# Designing a minibinder against a Nitrospinota GIY-YIG nuclease

The target is a GIY-YIG nuclease family protein from a Nitrospinota bacterium.

Target sequence: MERSGGLYVVVLSLPRPALIKVGALGKIPFGAGTYMYVGSAIAGLEQRIARHKARQGKKLRWHIDYLRQRAKWMDALTFSPDGGECALARRVVEAVEGEWAYPRFGASDCRCRGHLAHAPGSASRAISALRSLGGRELAKGGGPAPMRVE

Starting binder: QGLPPEDRRELREANREREALIRRQAERDPEARRAAERIIREAERSPDGDVRFVRAHGEFFERFPEARRAYERLMRQ

Co-folded model of the target and the binder:
């Protein structure tokens, strides 16, 4: 895992359908199920993911911030930066046999279909698919590197 | 779908807002008019709002930036 940057997928669960205002996208209907948001960080992957997880103490800045206010946090996985966010998002939709939740969700800086996949099934099934794509658990960081070599 | 009744009402209102901007763009731009024809026909057949309309509205706004910018200004109010 790269400590400075990379790609990630945040996994959220929405237990019941909801109408959510997503900033300038307006009011968007979301079905129940599992949502997978693809993003990147130039540096500070752990800090970026922790920010996405938090409901309190942040300005609502990205599209996912609005969904997170209503959806339950399930997991986050990191990926090699190869191919970029857009390619990863397409692979995620295919791997979970899902759909794009809304056109251009999370894609303000690119021209792809979007960065939010939706599947009606369980979060655990989606997470298994993401691991098969090469998703890795976020390393537990924040302290000095351990001196253990044994 | 399965949205609660109050959410369905709010969705209908939001769809009307998006559709008004789509119609406005269609009046000004023949290409936009052609792109909007399906959206307008579907809205007339299904006035209660449908999640499929929201996706079609989003695709329209991506294709016609003037309408998208007008919608974004409305949402920032």
């Amino acid at each position: 895992m790269e400590r400075s940057g990379g790609l990630y997928v945040v996994v959220l669960s929405l237990p019941r359908p909801a109408l959510i205002k997503v900033g300038a996208l307006g009011k968007i209907p979301f079905g129940a199920g599992t949502y997978m948001y693809v993003g990147s960080a130039i540096a500070g992957l752990e800090q970026r993911i922790a920010r996405h997880k938090a409901r309190q103490g942040k300005k609502l800045r990205w599209h996912i911030d609005y969904l997170r206010q209503r959806a339950k946090w399930m997991d986050a996985l990191t990926f090699s930066p190869d191919g970029g966010e857009c390619a990863l998002a397409r692979r995620v939709v295919e791997a979970v046999e899902g759909e794009w939740a809304y056109p251009r969700f999370g894609a303000s800086d690119c021209r792809c279909r979007g960065h939010l996949a939706h599947a009606p099934g369980s979060a655990s099934r989606a997470i298994s698919a993401l691991r098969s794509l090469g998703g890795r658990e976020l390393a537990k960081g924040g302290g000095p590197a351990p001196m253990r070599v044994e | 779908q399965g949205l609660p009744p109050e959410d369905r009402r709010e969705l209908r209102e939001a769809n009307r807002e998006r559709e008004a901007l789509i119609r406005r763009q269609a009046e000004r731009d023949p290409e936009a008019r052609r792109a909007a024809e399906r959206i307008i026909r579907e809205a007339e057949r299904s006035p209660d709002g449908d999640v499929r309309f929201v996706r079609a509205h989003g695709e329209f706004f991506e294709r016609f930036p003037e309408a998208r910018r007008a919608y974004e200004r409305l949402m920032r109010q």

All structures here are generated by a model, and every effect on binding is a prediction drawn from those interfaces rather than a measurement.

## The target's strands and neighboring loops

What happens when the binder takes on L11Q+R55D? The variant is expected to be a much weaker binder than the starting design. L11, in helix 1, rests against the target's L19 and P29, while R55, in helix 3, forms a salt bridge with the target's E99 and lies against P103. The variant cannot be placed reliably on the target. Making a greasy contact polar and reversing a paired charge could both hurt, and this test cannot separate them.

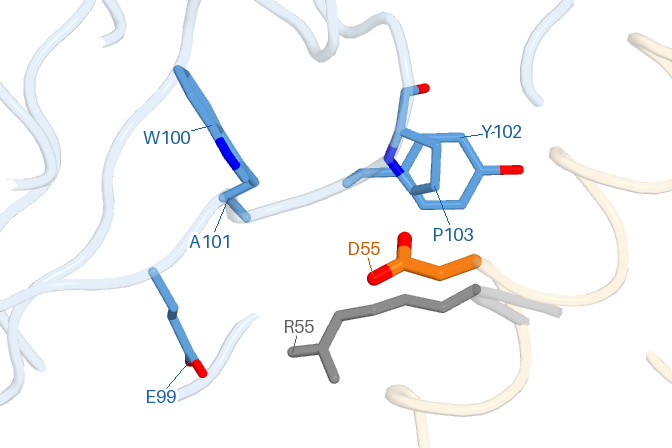
R55D near the target's E99 and P103, with the variant laid onto the earlier pose; the old side chain is gray, the new one orange and the target's residues blue. These views use one predicted model apiece and draw its polar contacts as dashes; some don't hold up in repeat predictions, and the text doesn't count them.

How does L3A fare? It is predicted to diminish binding sharply. L3 sits in the binder's N-terminal loop and covers the target's P17, A18 and L19. With alanine, the model finds no convincing arrangement, probably because a methyl group cannot span that nonpolar patch.

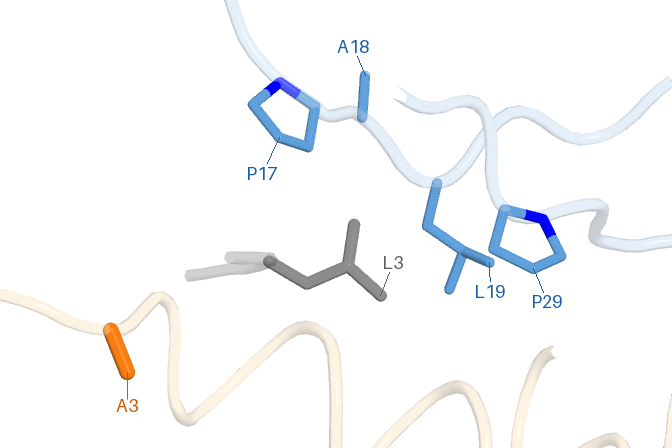
L3A beside the target's P17, A18 and L19, with the variant laid onto the earlier pose.

And L3K+R55P? This too is expected to be a far weaker binder, with no dependable placement. Lysine brings a charge to the nonpolar patch, while proline gives up the salt bridge to the target's E99 and may distort helix 3. Either could be responsible.

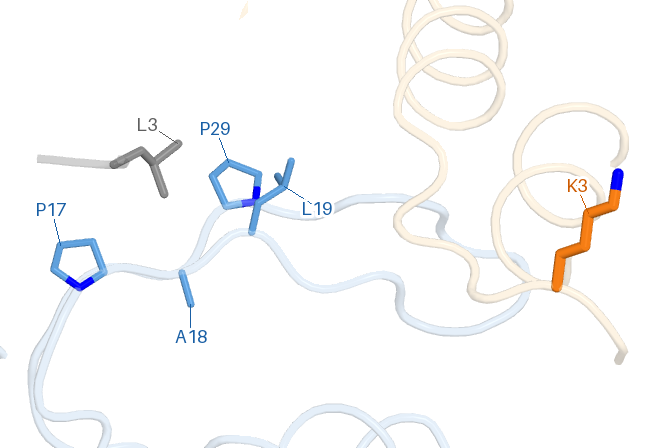
L3K beside the target's P17, A18 and L19, with the variant laid onto the earlier pose.

What does A14R+E72D do? The pair is predicted to diminish binding greatly. The binder's A14, in helix 1, lies against the target's K27, and E72, in helix 4, touches the target's A24. The variant's position is uncertain. Arginine may crowd and repel K27, or the shorter aspartate may fall short of A24. The starting design remains the running best.

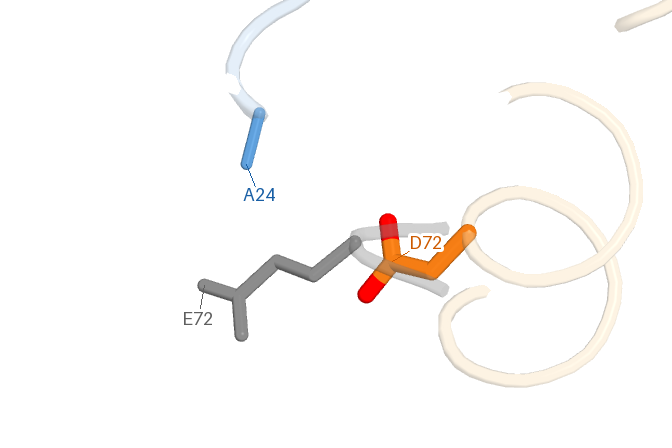
E72D next to the target's A24.

## The target's P103–R104 loop and the binder's helix 1

What comes of E62D, in helix 3? It is predicted to boost binding, and becomes the running best. The binder's glutamate both touches the target's R104 and forms a salt bridge with it, whereas aspartate keeps only the touch. Losing a salt bridge does not explain a gain, though a shorter side chain may fit more comfortably here.

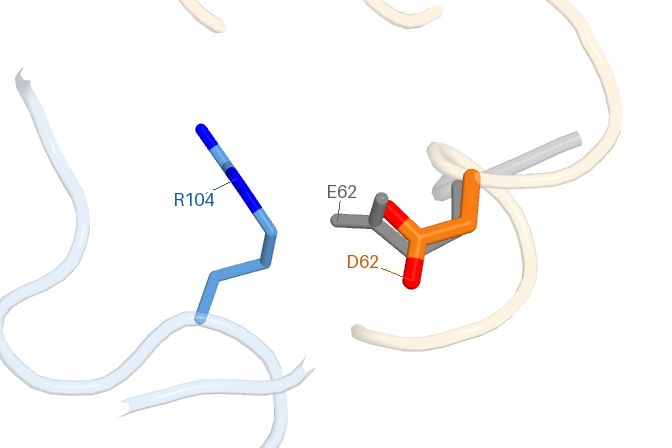
E62D beside the target's R104, with the old binder laid onto the new pose.

How does L11M compare with this running best? It is expected to be a weaker binder. Methionine meets the same target residues, L19 and P29, so the contacts offer no clear reason. Perhaps branched leucine fills the space better than a flexible, unbranched chain.

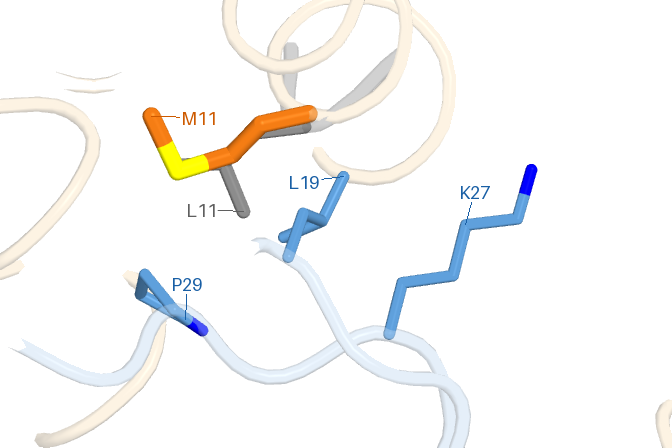
L11M among the target's L19, K27 and P29.

What about R18D+G58E? Binding is predicted to diminish steeply, and no reliable complex emerges. In the running best, R18 reaches from helix 1 to hydrogen-bond with the target's backbone at L25 and K27, and G58, in helix 3, only grazes Y102 and P103. Aspartate cannot donate those hydrogen bonds, and glutamate adds bulk where there may be little room. Their separate effects are unknown.

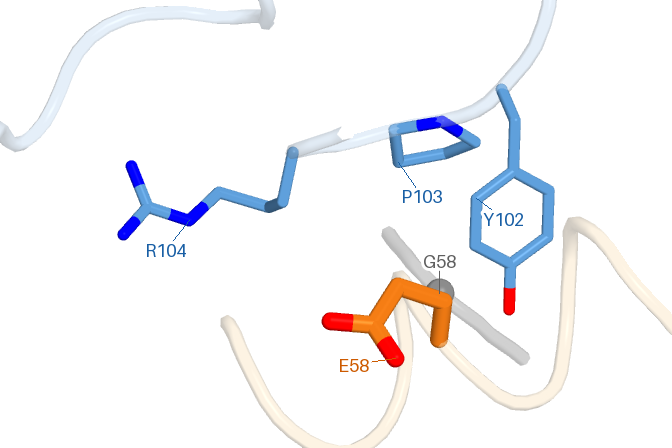
G58E near the target's Y102, P103 and R104.

What does R55D do by itself? The result is expected to be a weaker binder. In the running best, the arginine hydrogen-bonds to the target's backbone at W100 and A101 and leans on P103. Aspartate merely skims A101, Y102 and P103, suggesting that this loop rewards a long hydrogen-bond donor.

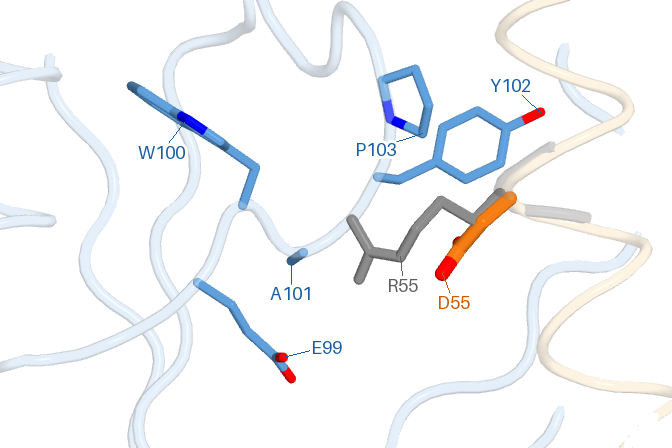
R55D facing the target's loop from E99 to P103.

How does E59K turn out? Predicted binding is essentially unchanged, so the running best keeps its glutamate. Both side chains extend from helix 3 to lie against the target's P103. That contact probably uses their hydrocarbon stems, leaving the charge at the tip relatively unimportant.

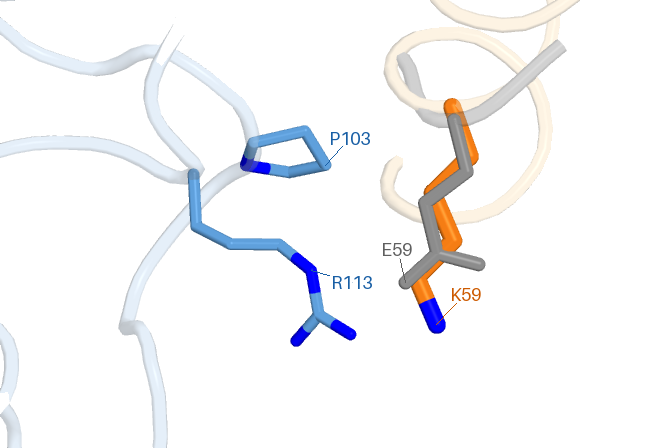
E59K with the target's P103 and R113.

And what of D7W+R18D? This variant is expected to be a much weaker binder. D7, in helix 1, touches the target's L19, and R18 again supplies hydrogen bonds to the target's backbone. The model cannot settle on a placement once both are replaced. Tryptophan may be too bulky, but R18D appears in both this pair and R18D+G58E, making it a suspect without isolating it.

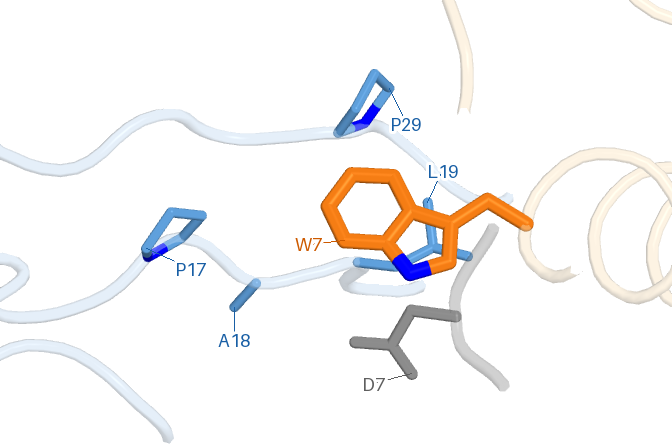
D7W near the target's P17, A18, L19 and P29.

## Along the target's K21–P29 stretch

What follows from Q25Y+M75Q? Together they are predicted to boost binding, and both are carried forward. Binder position 25, in helix 1, makes no lasting target contact as either residue. In helix 4, M75 touches only the target's A24 in the preceding design, while Q75 also meets G26 and makes a backbone hydrogen bond with K21. The binder's A14 regains its contact with K27 as well. Helix 4 may be better seated, but methionine made the same contacts in the starting design, and neither replacement can take sole credit.

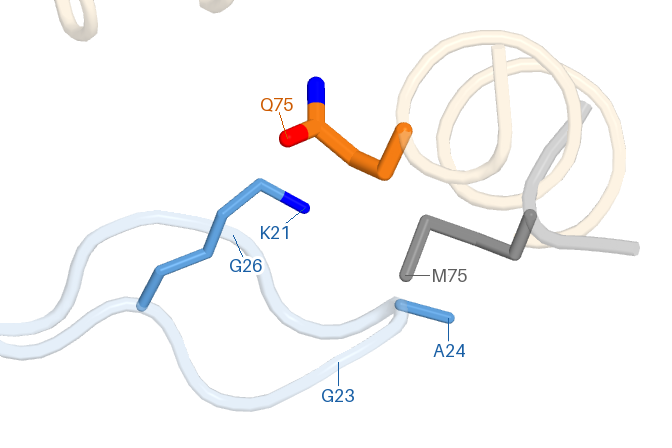
M75Q beside the target's K21, G23, A24 and G26, with the old binder laid onto the new pose.

How does the binder respond to L3F+V54L? It is expected to become a far weaker binder, with no trustworthy placement. L3 covers the target's P17, A18 and L19, and V54, in helix 3, sits against P29 and Y102. Both replacements stay hydrophobic but add volume, so one or both may overfill a close fit.

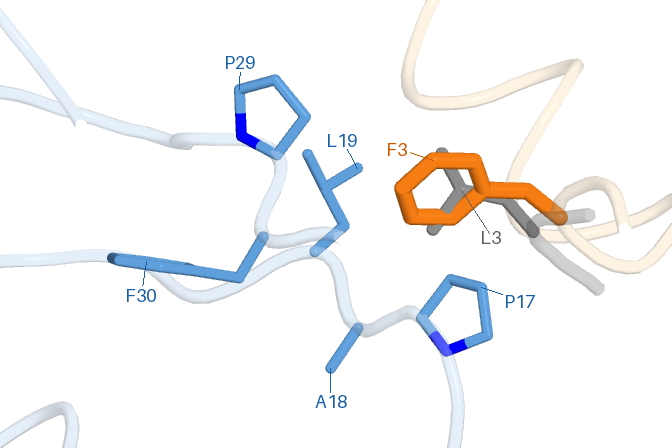
L3F near the target's P17, A18, L19, P29 and F30.

What is the effect of V51L, also in helix 3? It is predicted to diminish binding. Leucine still touches the target's P29, as valine does, but the binder's A14 loses K27 and Y71 loses a hydrogen bond to the backbone of L25. Leucine's shape may shift the binder enough to loosen these distant contacts, outweighing any benefit from the binder's R68 moving away from the like-charged target R104.

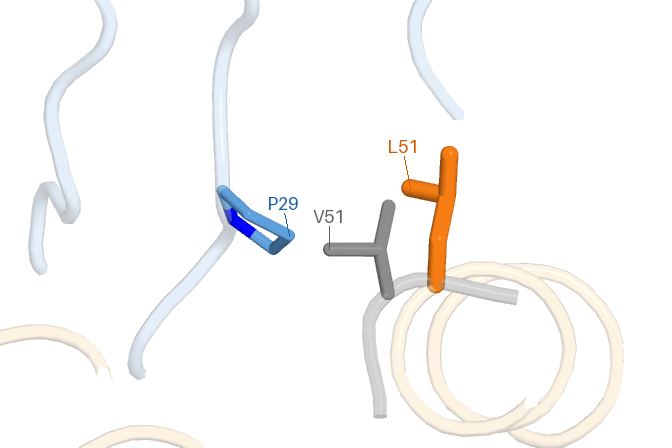
V51L against the target's P29.

What does Y71G bring? The variant is expected to be a weaker binder. Y71, in helix 4, lies against the target's L25 and hydrogen-bonds to its backbone, whereas glycine makes no lasting contact. The binder's E72 also loses A24, and Q75 loses its hydrogen bond with K21. The ring probably helps seat the whole helix, which glycine may also make floppier.

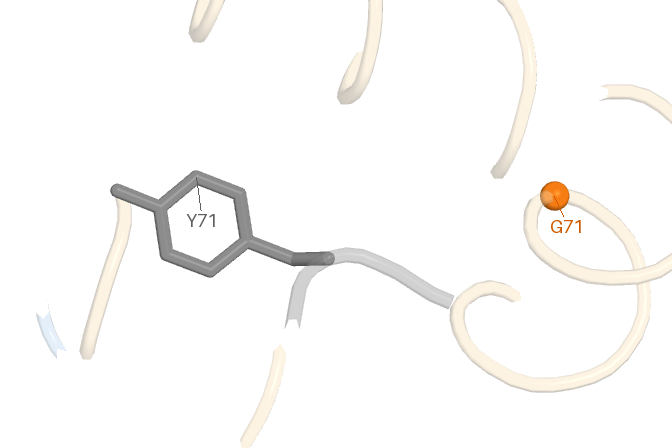
Y71G with the old binder laid onto the new pose and no target residue close enough to be drawn.

How does E10K play out in helix 1? Binding is predicted to diminish. The binder's E10 forms a salt bridge with the target's K27, while lysine only brushes L19 and K27. Trading an attraction for like charges is the likely cause.

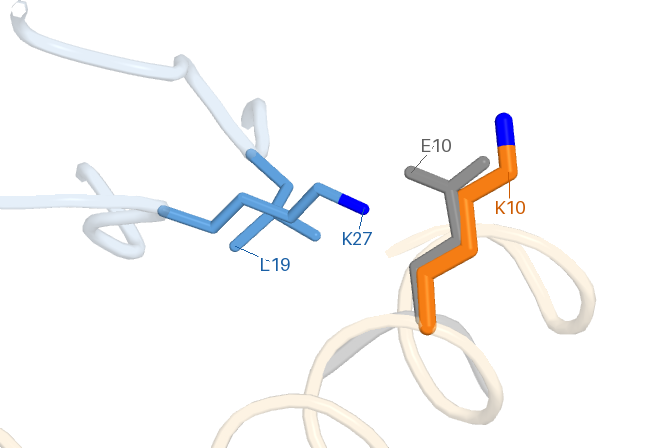
E10K near the target's L19 and K27.

What about Q75W? A much weaker binder is expected. Tryptophan keeps none of glutamine's contacts with the target's K21, A24 and G26. The binder's Y71 also comes away from L25, and A14 from K27, suggesting that the large ring does not fit and displaces helix 4. The design carrying Q25Y+M75Q remains the running best.

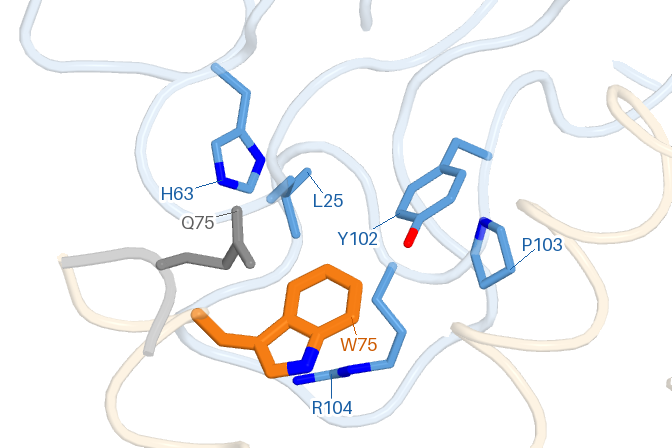
Q75W with the target's L25, H63, Y102, P103 and R104, and the old binder laid onto the new pose.

## Helix 3 and neighboring helix 4

What happens with F61L+D62A? The combination is predicted to boost binding and becomes the running best. Binder residue 61 has no lasting target contact before or after, and alanine at 62 still touches the target's R104. Elsewhere, V54 gains the target's I28, E59 forms a salt bridge with R113, and R68 no longer sits close to R104. Smaller side chains may let helix 3 settle more favorably, though the credit belongs to the pair.

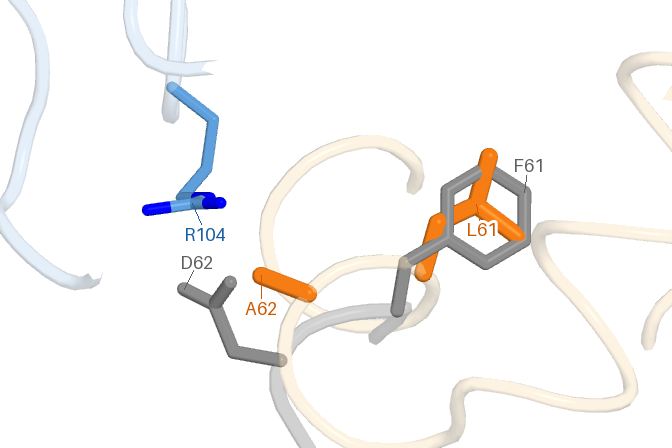
F61L+D62A near the target's R104.

How does V51F compare? Predicted binding stays about level, and valine is retained. Phenylalanine keeps the contact with the target's P29, while the binder's D7 loses a hydrogen bond to the backbone of L19. Since this larger ring is tolerated, size alone seems unlikely to explain leucine's result, although the two are tested in different backgrounds.

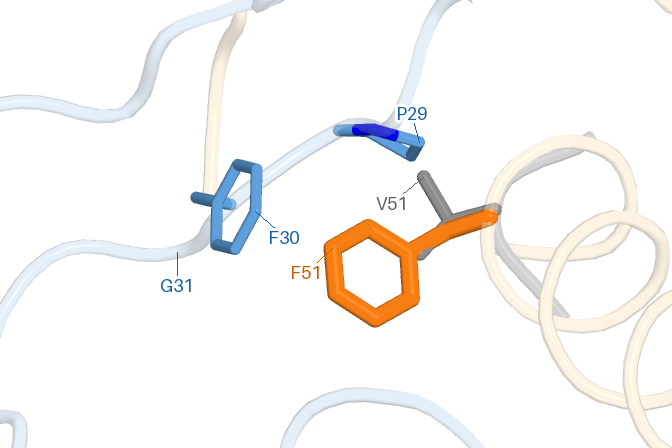
V51F beside the target's P29, F30 and G31.

And E59V+Y71F? The variant is expected to bind about as well as the running best, and is not carried forward. Valine still meets the target's P103 but gives up the R113 salt bridge. Phenylalanine loses the hydrogen bond to L25 and only skims A24, L25 and G26, and the binder's V54 loses I28. These contacts may be dispensable, or the replacements may offset each other.

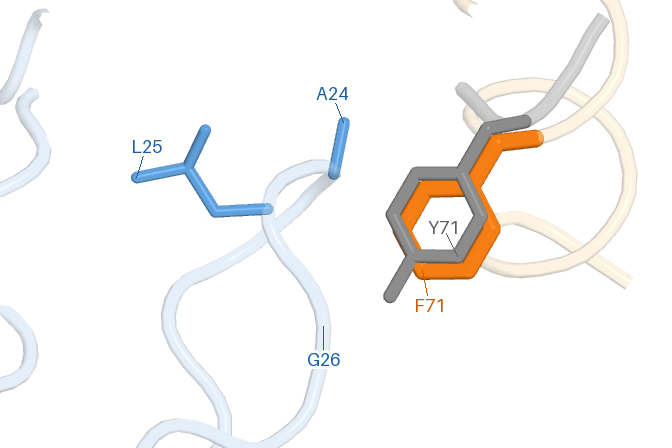
Y71F alongside the target's A24, L25 and G26.

## What this target wants from a binder

The best design overall carries Q25Y+F61L+E62A+M75Q and is expected to be a much stronger binder than the starting design.

Final binder: QGLPPEDRRELREANREREALIRRYAERDPEARRAAERIIREAERSPDGDVRFVRAHGEFLARFPEARRAYERLQRQ

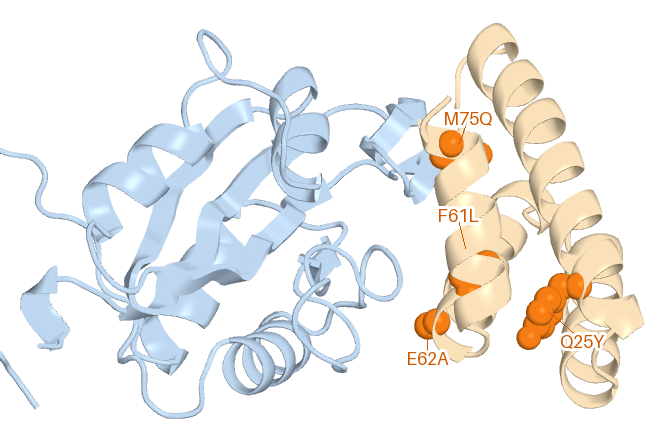
The final complex, with the target in pale blue, the binder in pale orange and side chains that differ from the start as orange spheres.

The predictions favor a well-fitted nonpolar surface over the target's P17, A18, L19 and P29, supplied by the binder's L3, L11, V51 and V54. Leucine is preferred to alanine at 3 and to methionine at 11. At 51, valine or phenylalanine suits the model better than leucine.

Among polar contacts, the predictions favor the binder's E10 opposite the target's K27, and R55 reaching the loop around E99 and W100. Keeping D7, A14 and R18 looks prudent, although they are only ever replaced in pairs. Binder position 59 is permissive, and 62 appears to prefer a short side chain, with no need for a salt bridge to the target's R104.

In helix 4, the predictions favor an aromatic ring at 71 and a slender residue such as glutamine at 75, beside the target's K21–G26 stretch. They argue against glycine at 71, tryptophan at 75, and reversing the charge at 10 or 55.